# Mutations in a minibinder against TsaE

The target was the tRNA threonylcarbamoyladenosine biosynthesis protein TsaE from Candidatus Cloacimonadota.

Target sequence: MAHDSYSQEFTSASEKETTQIAKDFADILQMGDVVALKGELGSGKTFFVKKVAEELGFDGYVSSPTFTILNIYEASPYLYHFDFYRLNNIEEIEKIGFPDLLMEDGIFFIEWPEKAEELLHEKYFEIRIDIVNGTHRKISIKKITGNEDALCRN

Starting binder sequence: MKLREAEIRLTYSEEDDYVLVKVKLYYDRGEKGRSWQKVLFRVPRDEVDEFLEELEEELERLRQ

Computed backbone of the complex, before any changes:
């Protein structure tokens, strides 16, 4: 896809609506894409990953319980699902081999990416899931270009 | 997909005082063959009991 920006905003009232957003997003993903998932605890980041994984052919167990730092799902393509919630700094993230893993063939989802944004590819998707109230979410999806400039954007 | 097998390896990092837990899950898809998933946990030594409780809960969620 030869376009330098992608920006969509959605309001979701339910898991069903969030599922459709995730499935539509999965359809545009390509090998090598990196997806930085932002949002507070309980916002639905892992649920979003689960629905993307299902669309890509993996319907096994998708969860990010306490202490999880990486799941690799045998989807088509492989889906690497990182969760940096309990990692404290970029050195710990480098020690688990994150930069080398980003060079593998696959699609990469990263929860709590704020801890490692300078290690991300020059171009990546940023998804922000904000709790509005109850079951309502605001979901924004945009493509980021440029490493240092990306860290300054919101 | 039905979970059929899990391989678990533990490594202790003395330098950073945590246990690295690597799990490989194998799923049976019947005629569609097999599939797998790899999970990596990083568990500080003083939180191992909490991890074990969480692991037990997750294993219960994987039942058929």
């Amino acid at each position: 896809m030869a376009h330098d920006s992608y920006s969509q905003e959605f309001t979701s009232a339910s898991e069903k609506e969030t599922t459709q957003i995730a499935k539509d997003f999965a359809d545009i993903l390509q090998m090598g894409d990196v997806v930085a998932l932002k949002g507070e605890l309980g916002s639905g980041k892992t649920f979003f990953v689960k629905k993307v994984a299902e669309e890509l052919g993996f319907d096994g167990y998708v969860s990010s319980p306490t202490f999880t730092i990486l799941n690799i799902y045998e989807a088509s393509p492989y889906l690497y699902h990182f969760d940096f919630y309990r990692l404290n700094n970029i050195e710990e993230i480098e020690k688990i081999g994150f930069p080398d893993l980003l060079m593998e063939d696959g699609i990469f989802f990263i929860e709590w990416p704020e801890k490692a944004e300078e290690l991300l590819h020059e171009k990546y998707f940023e998804i922000r899931i904000d709790i509005v109230n109850g079951t309502h979410r605001k979901i924004s999806i945009k493509k980021i270009t440029g490493n240092e400039d990306a860290l300054c954007r919101n | 997909m039905k979970l059929r097998e899990a391989e678990i390896r533990l490594t202790y990092s003395e330098e950073d005082d945590y246990v690295l837990v690597k799990v490989k899950l194998y799923y049976d898809r019947g005629e569609k063959g097999r599939s797998w998933q790899k999970v990596l946990f990083r568990v500080p030594r003083d939180e191992v009991d909490e991890f074990l409780e969480e692991l037990e809960e997750e294993l219960e969620r994987l039942r058929q």

All structures, and all verdicts on whether a mutation strengthened, weakened or maintained binding, were computed rather than measured.

## 1. W36S, R42Y and P44E

In the binder's third strand, Trp36 lay against target Ile72, Glu74 and Tyr78, Arg42 formed a salt bridge with target Glu92, and Pro44 touched target Phe67. The variant ranked far lower than the starting design, which remained the running best. No reliable complex was predicted, possibly because both ends of the strand lost their anchors.

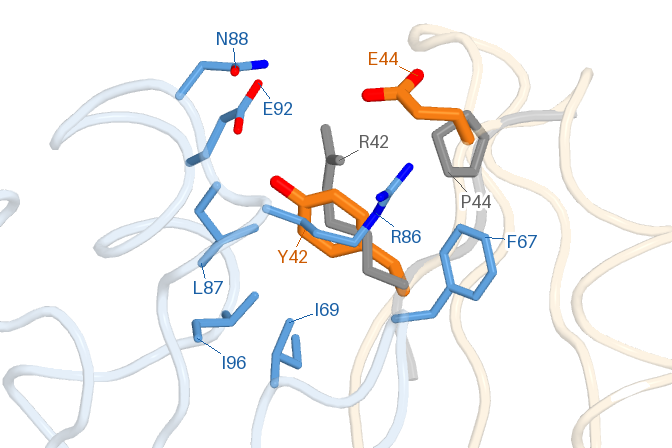
R42Y and P44E, overlaid on the earlier pose near target Phe67 and Glu92, with old side chains gray, new ones orange and target residues blue. The close-ups each come from a single predicted structure, whose polar contacts are dashed; the text goes by what most predictions agree on, which may be fewer bonds.

## 2. K38R and F41Q

Binder Lys38 paired its backbone with target Ile72, while Phe41 rested on target Phe67 and Thr68. The mutations were computed to be unfavorable and were dropped. Arg38 added contact with Ile72 and Gln41 hydrogen-bonded to Thr68, but this may not have compensated for losing an aromatic ring beside Phe67.

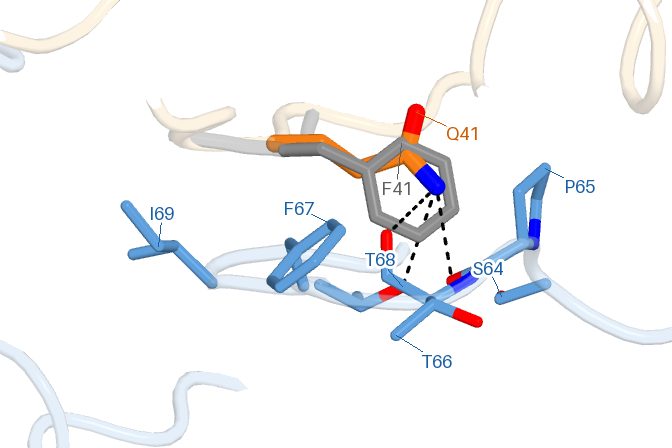
F41Q beside target Phe67 and Thr68.

## 3. S35A and F41Y

Binder Ser35 only grazed target Phe58 and Glu74, and Phe41 lay on target Phe67 and Thr68. The ranking was essentially unchanged, so the running best stood. Tyr41 kept the ring contacts and reached target Pro65, but gains were perhaps offset elsewhere, where two hydrogen bonds to the target's Tyr61 backbone disappeared.

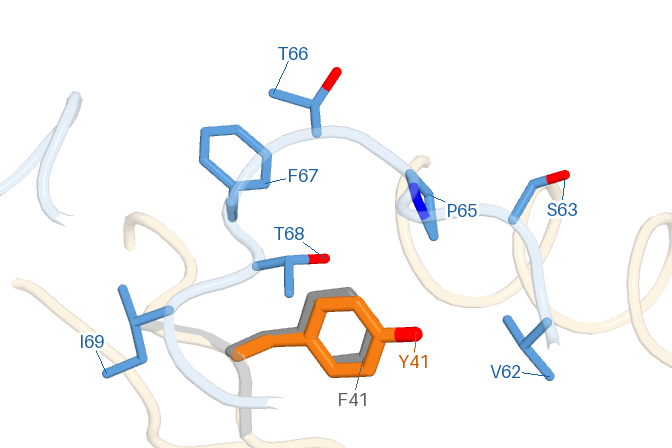
F41Y near target Pro65, Phe67 and Thr68.

## 4. S13D, Y27W and S35A

Binder Ser13 and Ser35 contributed little contact, whereas Tyr27 touched target Phe58 and Gly60 and hydrogen-bonded to the target's Tyr61 backbone. This variant ranked higher and became the running best. Trp27 packed against Tyr61, binder Asp13 and Glu15 formed salt bridges with target Lys95, and binder Lys32 formed one with target Asp59. Charge pairing and the larger ring were both plausible causes.

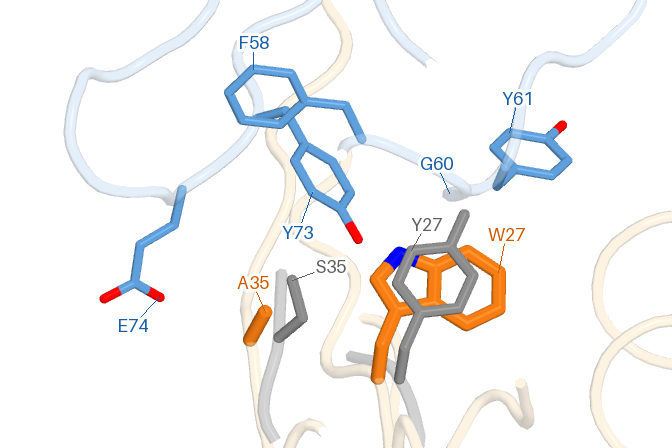
Y27W and S35A near target Phe58, Tyr61 and Glu74.

## 5. E47K and L62K

In the binder's helix, Glu47 touched target Phe67 and Leu62 touched target Tyr61. Predicted binding stayed about level, and neither mutation was kept. Both lysines largely withdrew from the target, suggesting that these two contacts mattered little.

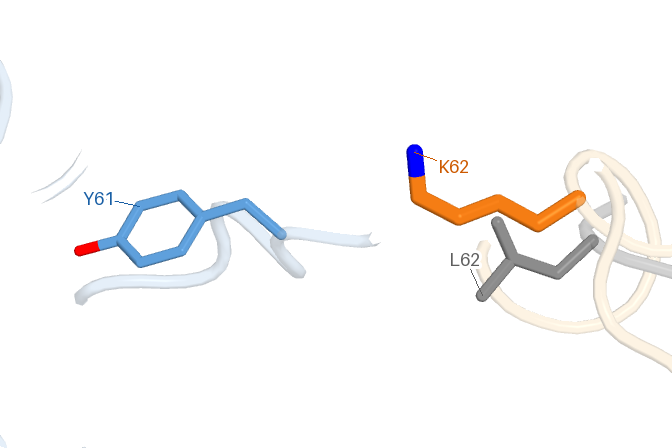
L62K near target Tyr61.

## 6. L25S, W27Y and L62T

Binder Trp27 and Leu62 both packed against target Tyr61, while Leu25 had no persistent contact. The set was expected to hurt considerably and was discarded. Tyr27 contacted target Gly60 instead, and neither Ser25 nor Thr62 engaged the target. Reduced nonpolar cover for Tyr61 was a likely cause, and Ser25 may also have weakened the binder's fold.

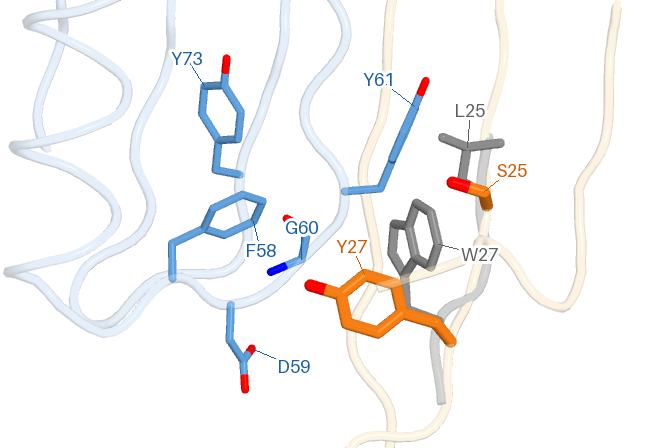
W27Y and L25S near target Gly60 and Tyr61.

## 7. L40V and F41Y

Binder Leu40 made backbone hydrogen bonds and packing contacts with target Ile69 and Leu70, and Phe41 sat on target Phe67 and Thr68. The pair was computed to be favorable and was carried forward. Those contacts survived, and Tyr41 added a hydrogen bond to target Ser63. Valine's preference for strands may also have mattered, since F41Y had brought no net gain alongside S35A in step 3.

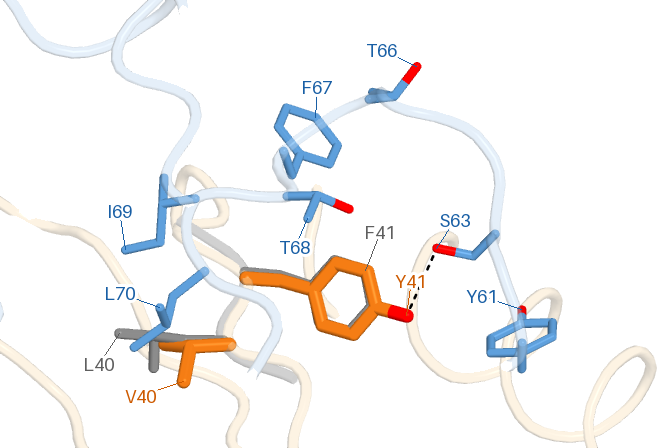
L40V and F41Y beside target Ser63, Phe67, Ile69 and Leu70.

## 8. K24L and Y26I

Lys24 and Tyr26, in the binder's second strand, had no lasting contact with the target. The variant ranked about equally and was not adopted. Both replacements also stayed clear of the interface, which probably explained the tolerance despite some lost contacts with target Tyr61 elsewhere.

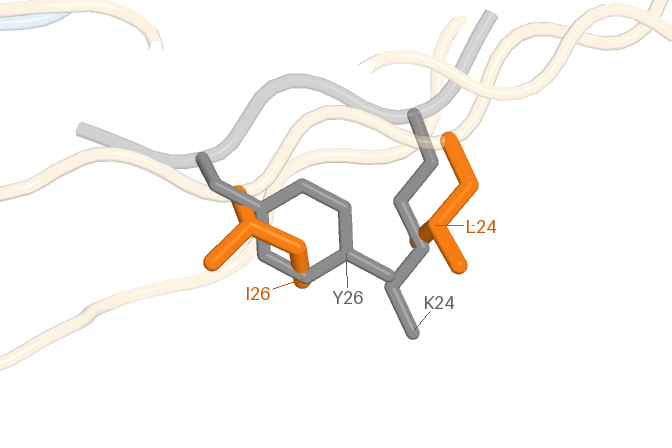
K24L and Y26I, with no target residue close enough to draw.

## 9. W27Y and Y41F

Binder Trp27 now touched target Phe58 and Tyr61, and Tyr41 hydrogen-bonded to target Ser63. Restoring the starting residues made binding less likely, by the model, so the running best was retained. Tyr27 only brushed the target, and Phe41 kept its packing but lacked the hydroxyl for Ser63. Either loss could have been responsible.

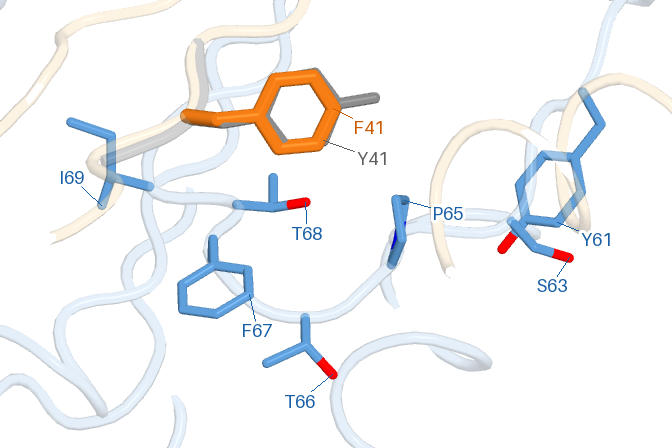
Y41F near target Ser63, Phe67 and Thr68.

## 10. K38I and E57A

Binder Lys38 contacted target Ile72 through backbone pairing and packing, while Glu57 in the helix lay off the interface. These mutations were expected to help and entered the running best. No new contacts accounted for the gain. Isoleucine may have suited the strand and nonpolar Ile72 better, or alanine may have stabilized the helix.

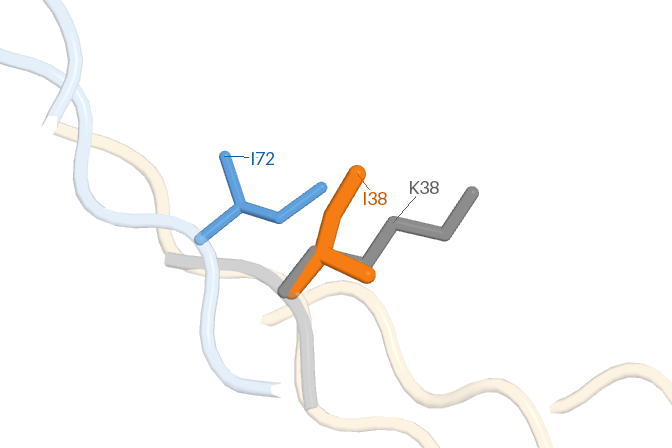
K38I against target Ile72.

## 11. D13E, Y18E and Q37D

Binder Asp13 paired with target Lys95, which Tyr18 grazed. Binder Gln37 touched target Phe58, Tyr61 and Tyr73 and hydrogen-bonded to target Asn71. The variant ranked much worse and was rejected. Neither new glutamate held Lys95, and binder Glu15 lost its bridge too, so extra negative charge alone seemed insufficient. The shorter Asp37 bonded to Tyr61's backbone but missed Asn71 and Tyr73.

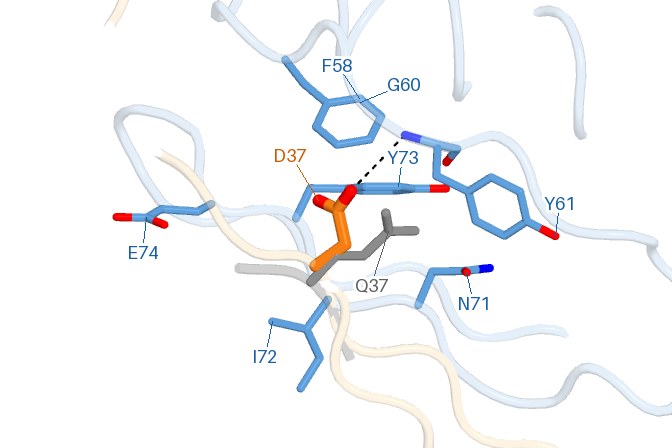
Q37D among target Phe58, Tyr61, Asn71 and Tyr73.

## 12. R29F and F51W

Binder Arg29 formed a salt bridge with target Asp59, and Phe51 lay against target Phe67. The computed effect was strongly unfavorable, and the pair was dropped. The binder adopted a different pose, with Phe29 on target Phe58 and Gly60 to Val62, and Trp51 out of contact. The lost bridge or the bulkier rings may have displaced it.

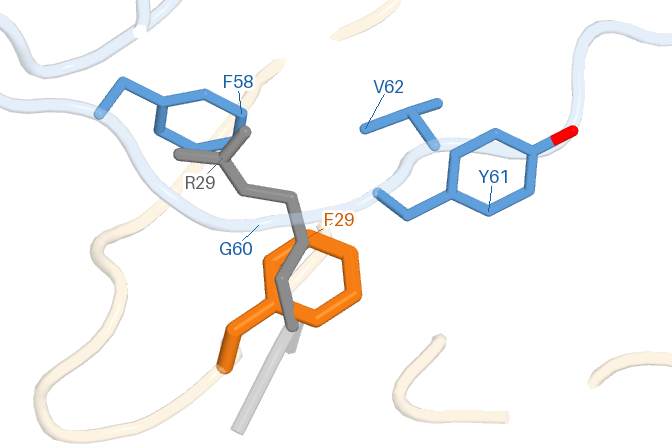
R29F near target Phe58 and Tyr61, with the old binder overlaid on the new pose.

## 13. R29W and E47K

Binder Arg29 paired with target Asp59, and Glu47 touched target Phe67. By the model, this variant was far less likely to bind, and it was set aside. Its placement on the target was uncertain. E47K had been tolerated in step 5, making the loss of Arg29 the likelier cause, although that was on an earlier design.

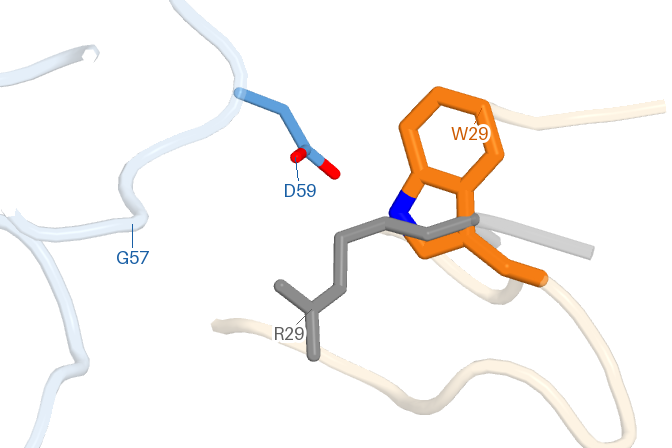
R29W, overlaid on the earlier pose near target Gly57 and Asp59.

## 14. L25F and I38H

Binder Leu25 now rested on target Tyr61, and Ile38 on target Ile72. The ranking fell sharply, leaving the running best in place. Phe25 lost its contact. His38 hydrogen-bonded to target Glu74, but binder Trp36 lost a hydrogen bond to that residue and its packing on target Ile72 and Tyr78, suggesting that histidine disturbed this anchor.

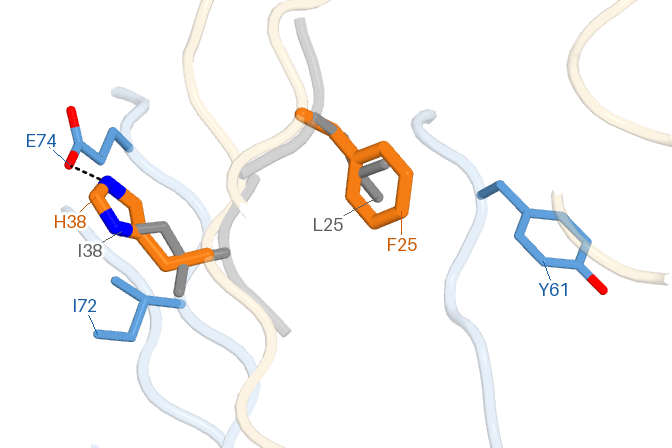
I38H and L25F near target Tyr61, Ile72 and Glu74.

## 15. M1L, D16W and I38N

Binder Met1 touched target Tyr61 and Ile38 touched target Ile72. Binder Asp16 bridged to target Lys95, despite lying near the like-charged target Glu92. The mutations were expected to hurt substantially and were not kept. Trp16 packed on both charged residues but gave up the bridge, and Leu1 left Tyr61. Asn38 kept its contacts, though a polar side chain probably suited Ile72 less well.

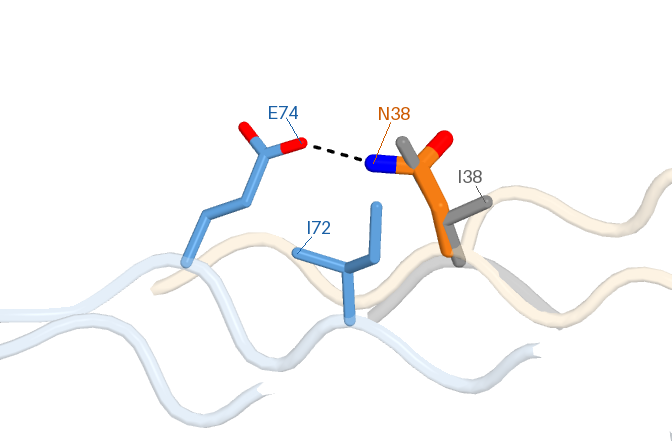
I38N near target Ile72 and Glu74.

## 16. E15R, Y18L and E58M

Binder Glu15 formed a salt bridge with target Lys95, Tyr18 brushed that lysine, and Glu58 hydrogen-bonded to target Tyr61. This combination ranked far below the running best and was discarded. Arg15 placed a positive charge beside Lys95, presumably turning attraction into repulsion. Leu18 made no stable contact, and Met58 lost the hydrogen bond.

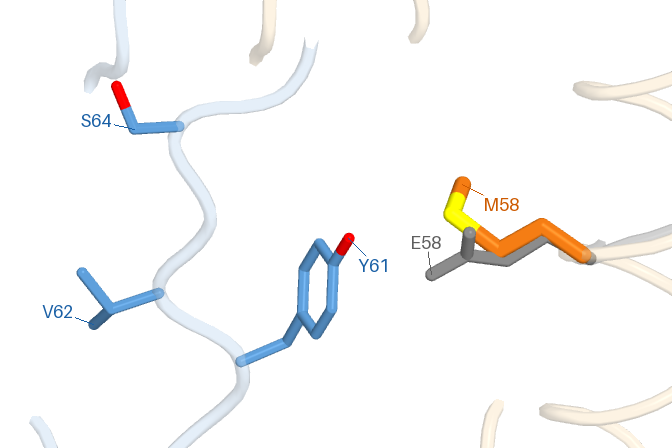
E58M near target Tyr61.

## 17. L20V, W27R and E47D

Binder Leu20 grazed target Ile69 and Ile96, Trp27 lay on target Tyr61, and Glu47 touched target Phe67. Binding became much less likely, by the model, and the set was rejected. Asp47 kept its contact, while Val20 fell out of reach. Arg27 still touched Tyr61 and bonded to its backbone, but may have been a poor substitute for tryptophan's broad ring.

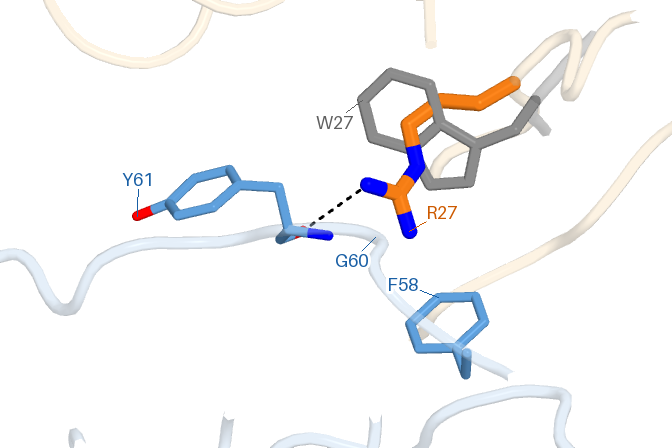
W27R beside target Gly60 and Tyr61.

## 18. Y18I and V39A

Binder Tyr18 lightly touched target Lys95, and Val39 packed against target Ser63 and Asn71. The pair was computed to be highly unfavorable and was dropped. Ile18 had no sustained contact, and Ala39 only skimmed target Leu70 and Asn71, probably leaving a gap. However, every variant lacking Tyr18 ranked far lower, so that residue may have mattered more than its contacts implied.

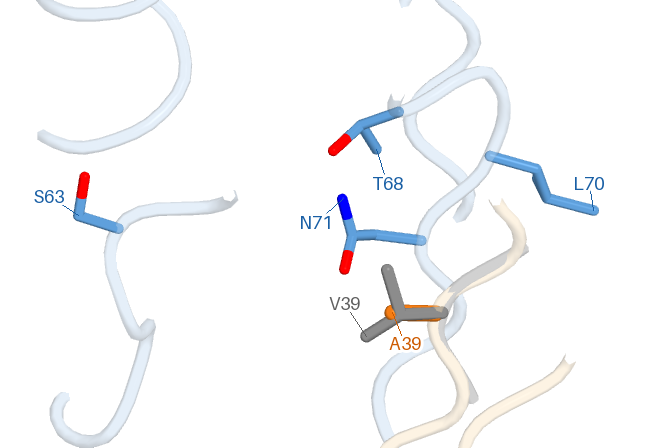
V39A near target Ser63, Leu70 and Asn71.

## 19. Y41Q and F51W

Binder Tyr41 and Phe51 both packed against target Phe67, with Tyr41 also on target Thr68. The variant ranked much lower and was not retained. No dependable pose emerged. Each substitution had appeared in an earlier lower-ranked variant, suggesting that the packing around Phe67 was sensitive to both ring loss and added bulk.

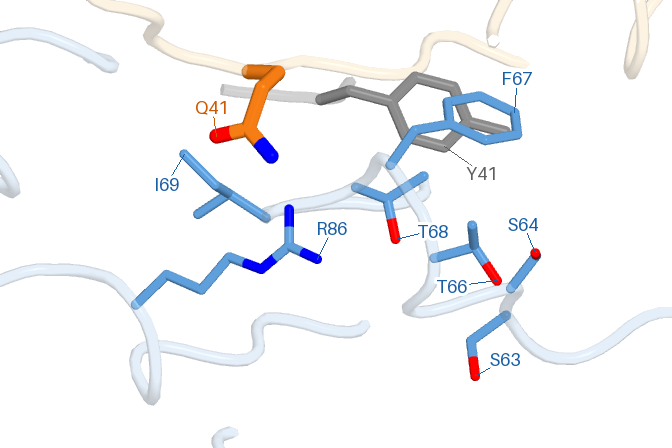
Y41Q near target Phe67 and Thr68.

## The resulting design

The best design came from step 10 and carried S13D, Y27W, S35A, K38I, L40V, F41Y and E57A. It ranked far higher than the start, with a confidently predicted interface.

Final binder sequence: MKLREAEIRLTYDEEDDYVLVKVKLYWDRGEKGRAWQIVVYRVPRDEVDEFLEELEAELERLRQ

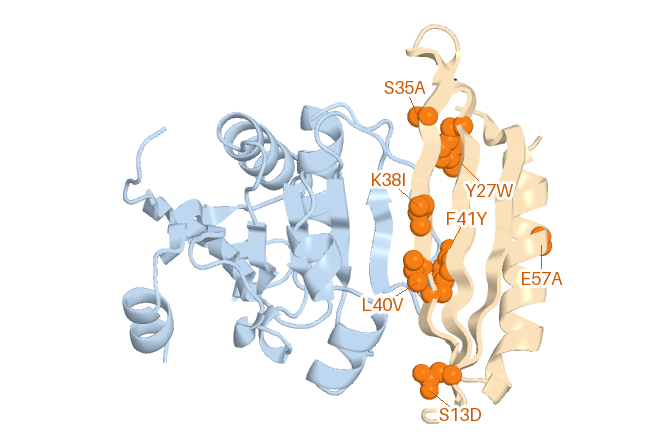
The final complex, with the target pale blue, the binder pale orange and side chains that differ from the start as orange spheres.

## What the predictions favored

The predictions favored a binder strand, residues 36 to 42, paired backbone to backbone with target residues 67 to 74. Its preferred side chains were tryptophan at 36, glutamine at 37, the branched nonpolar Ile38, Val39 and Val40, an aromatic ring at 41 and arginine at 42 facing target Glu92. Target Phe67 was best served by binder Tyr41 and Phe51, and target Tyr61 by binder Trp27 and Leu25. Charge pairing completed the interface, with binder Asp13, Glu15 and Asp16 facing target Lys95, and binder Arg29 and Lys32 facing target Asp59.

Lower-ranked variants argued against a positive charge near target Lys95 and, in the binder, against replacing Tyr18, aromatic residues at 29, polar residues at 38, alanine at 39, glutamine at 41 and tryptophan at 51. Because mutations always came in groups, each single-position preference remained an inference.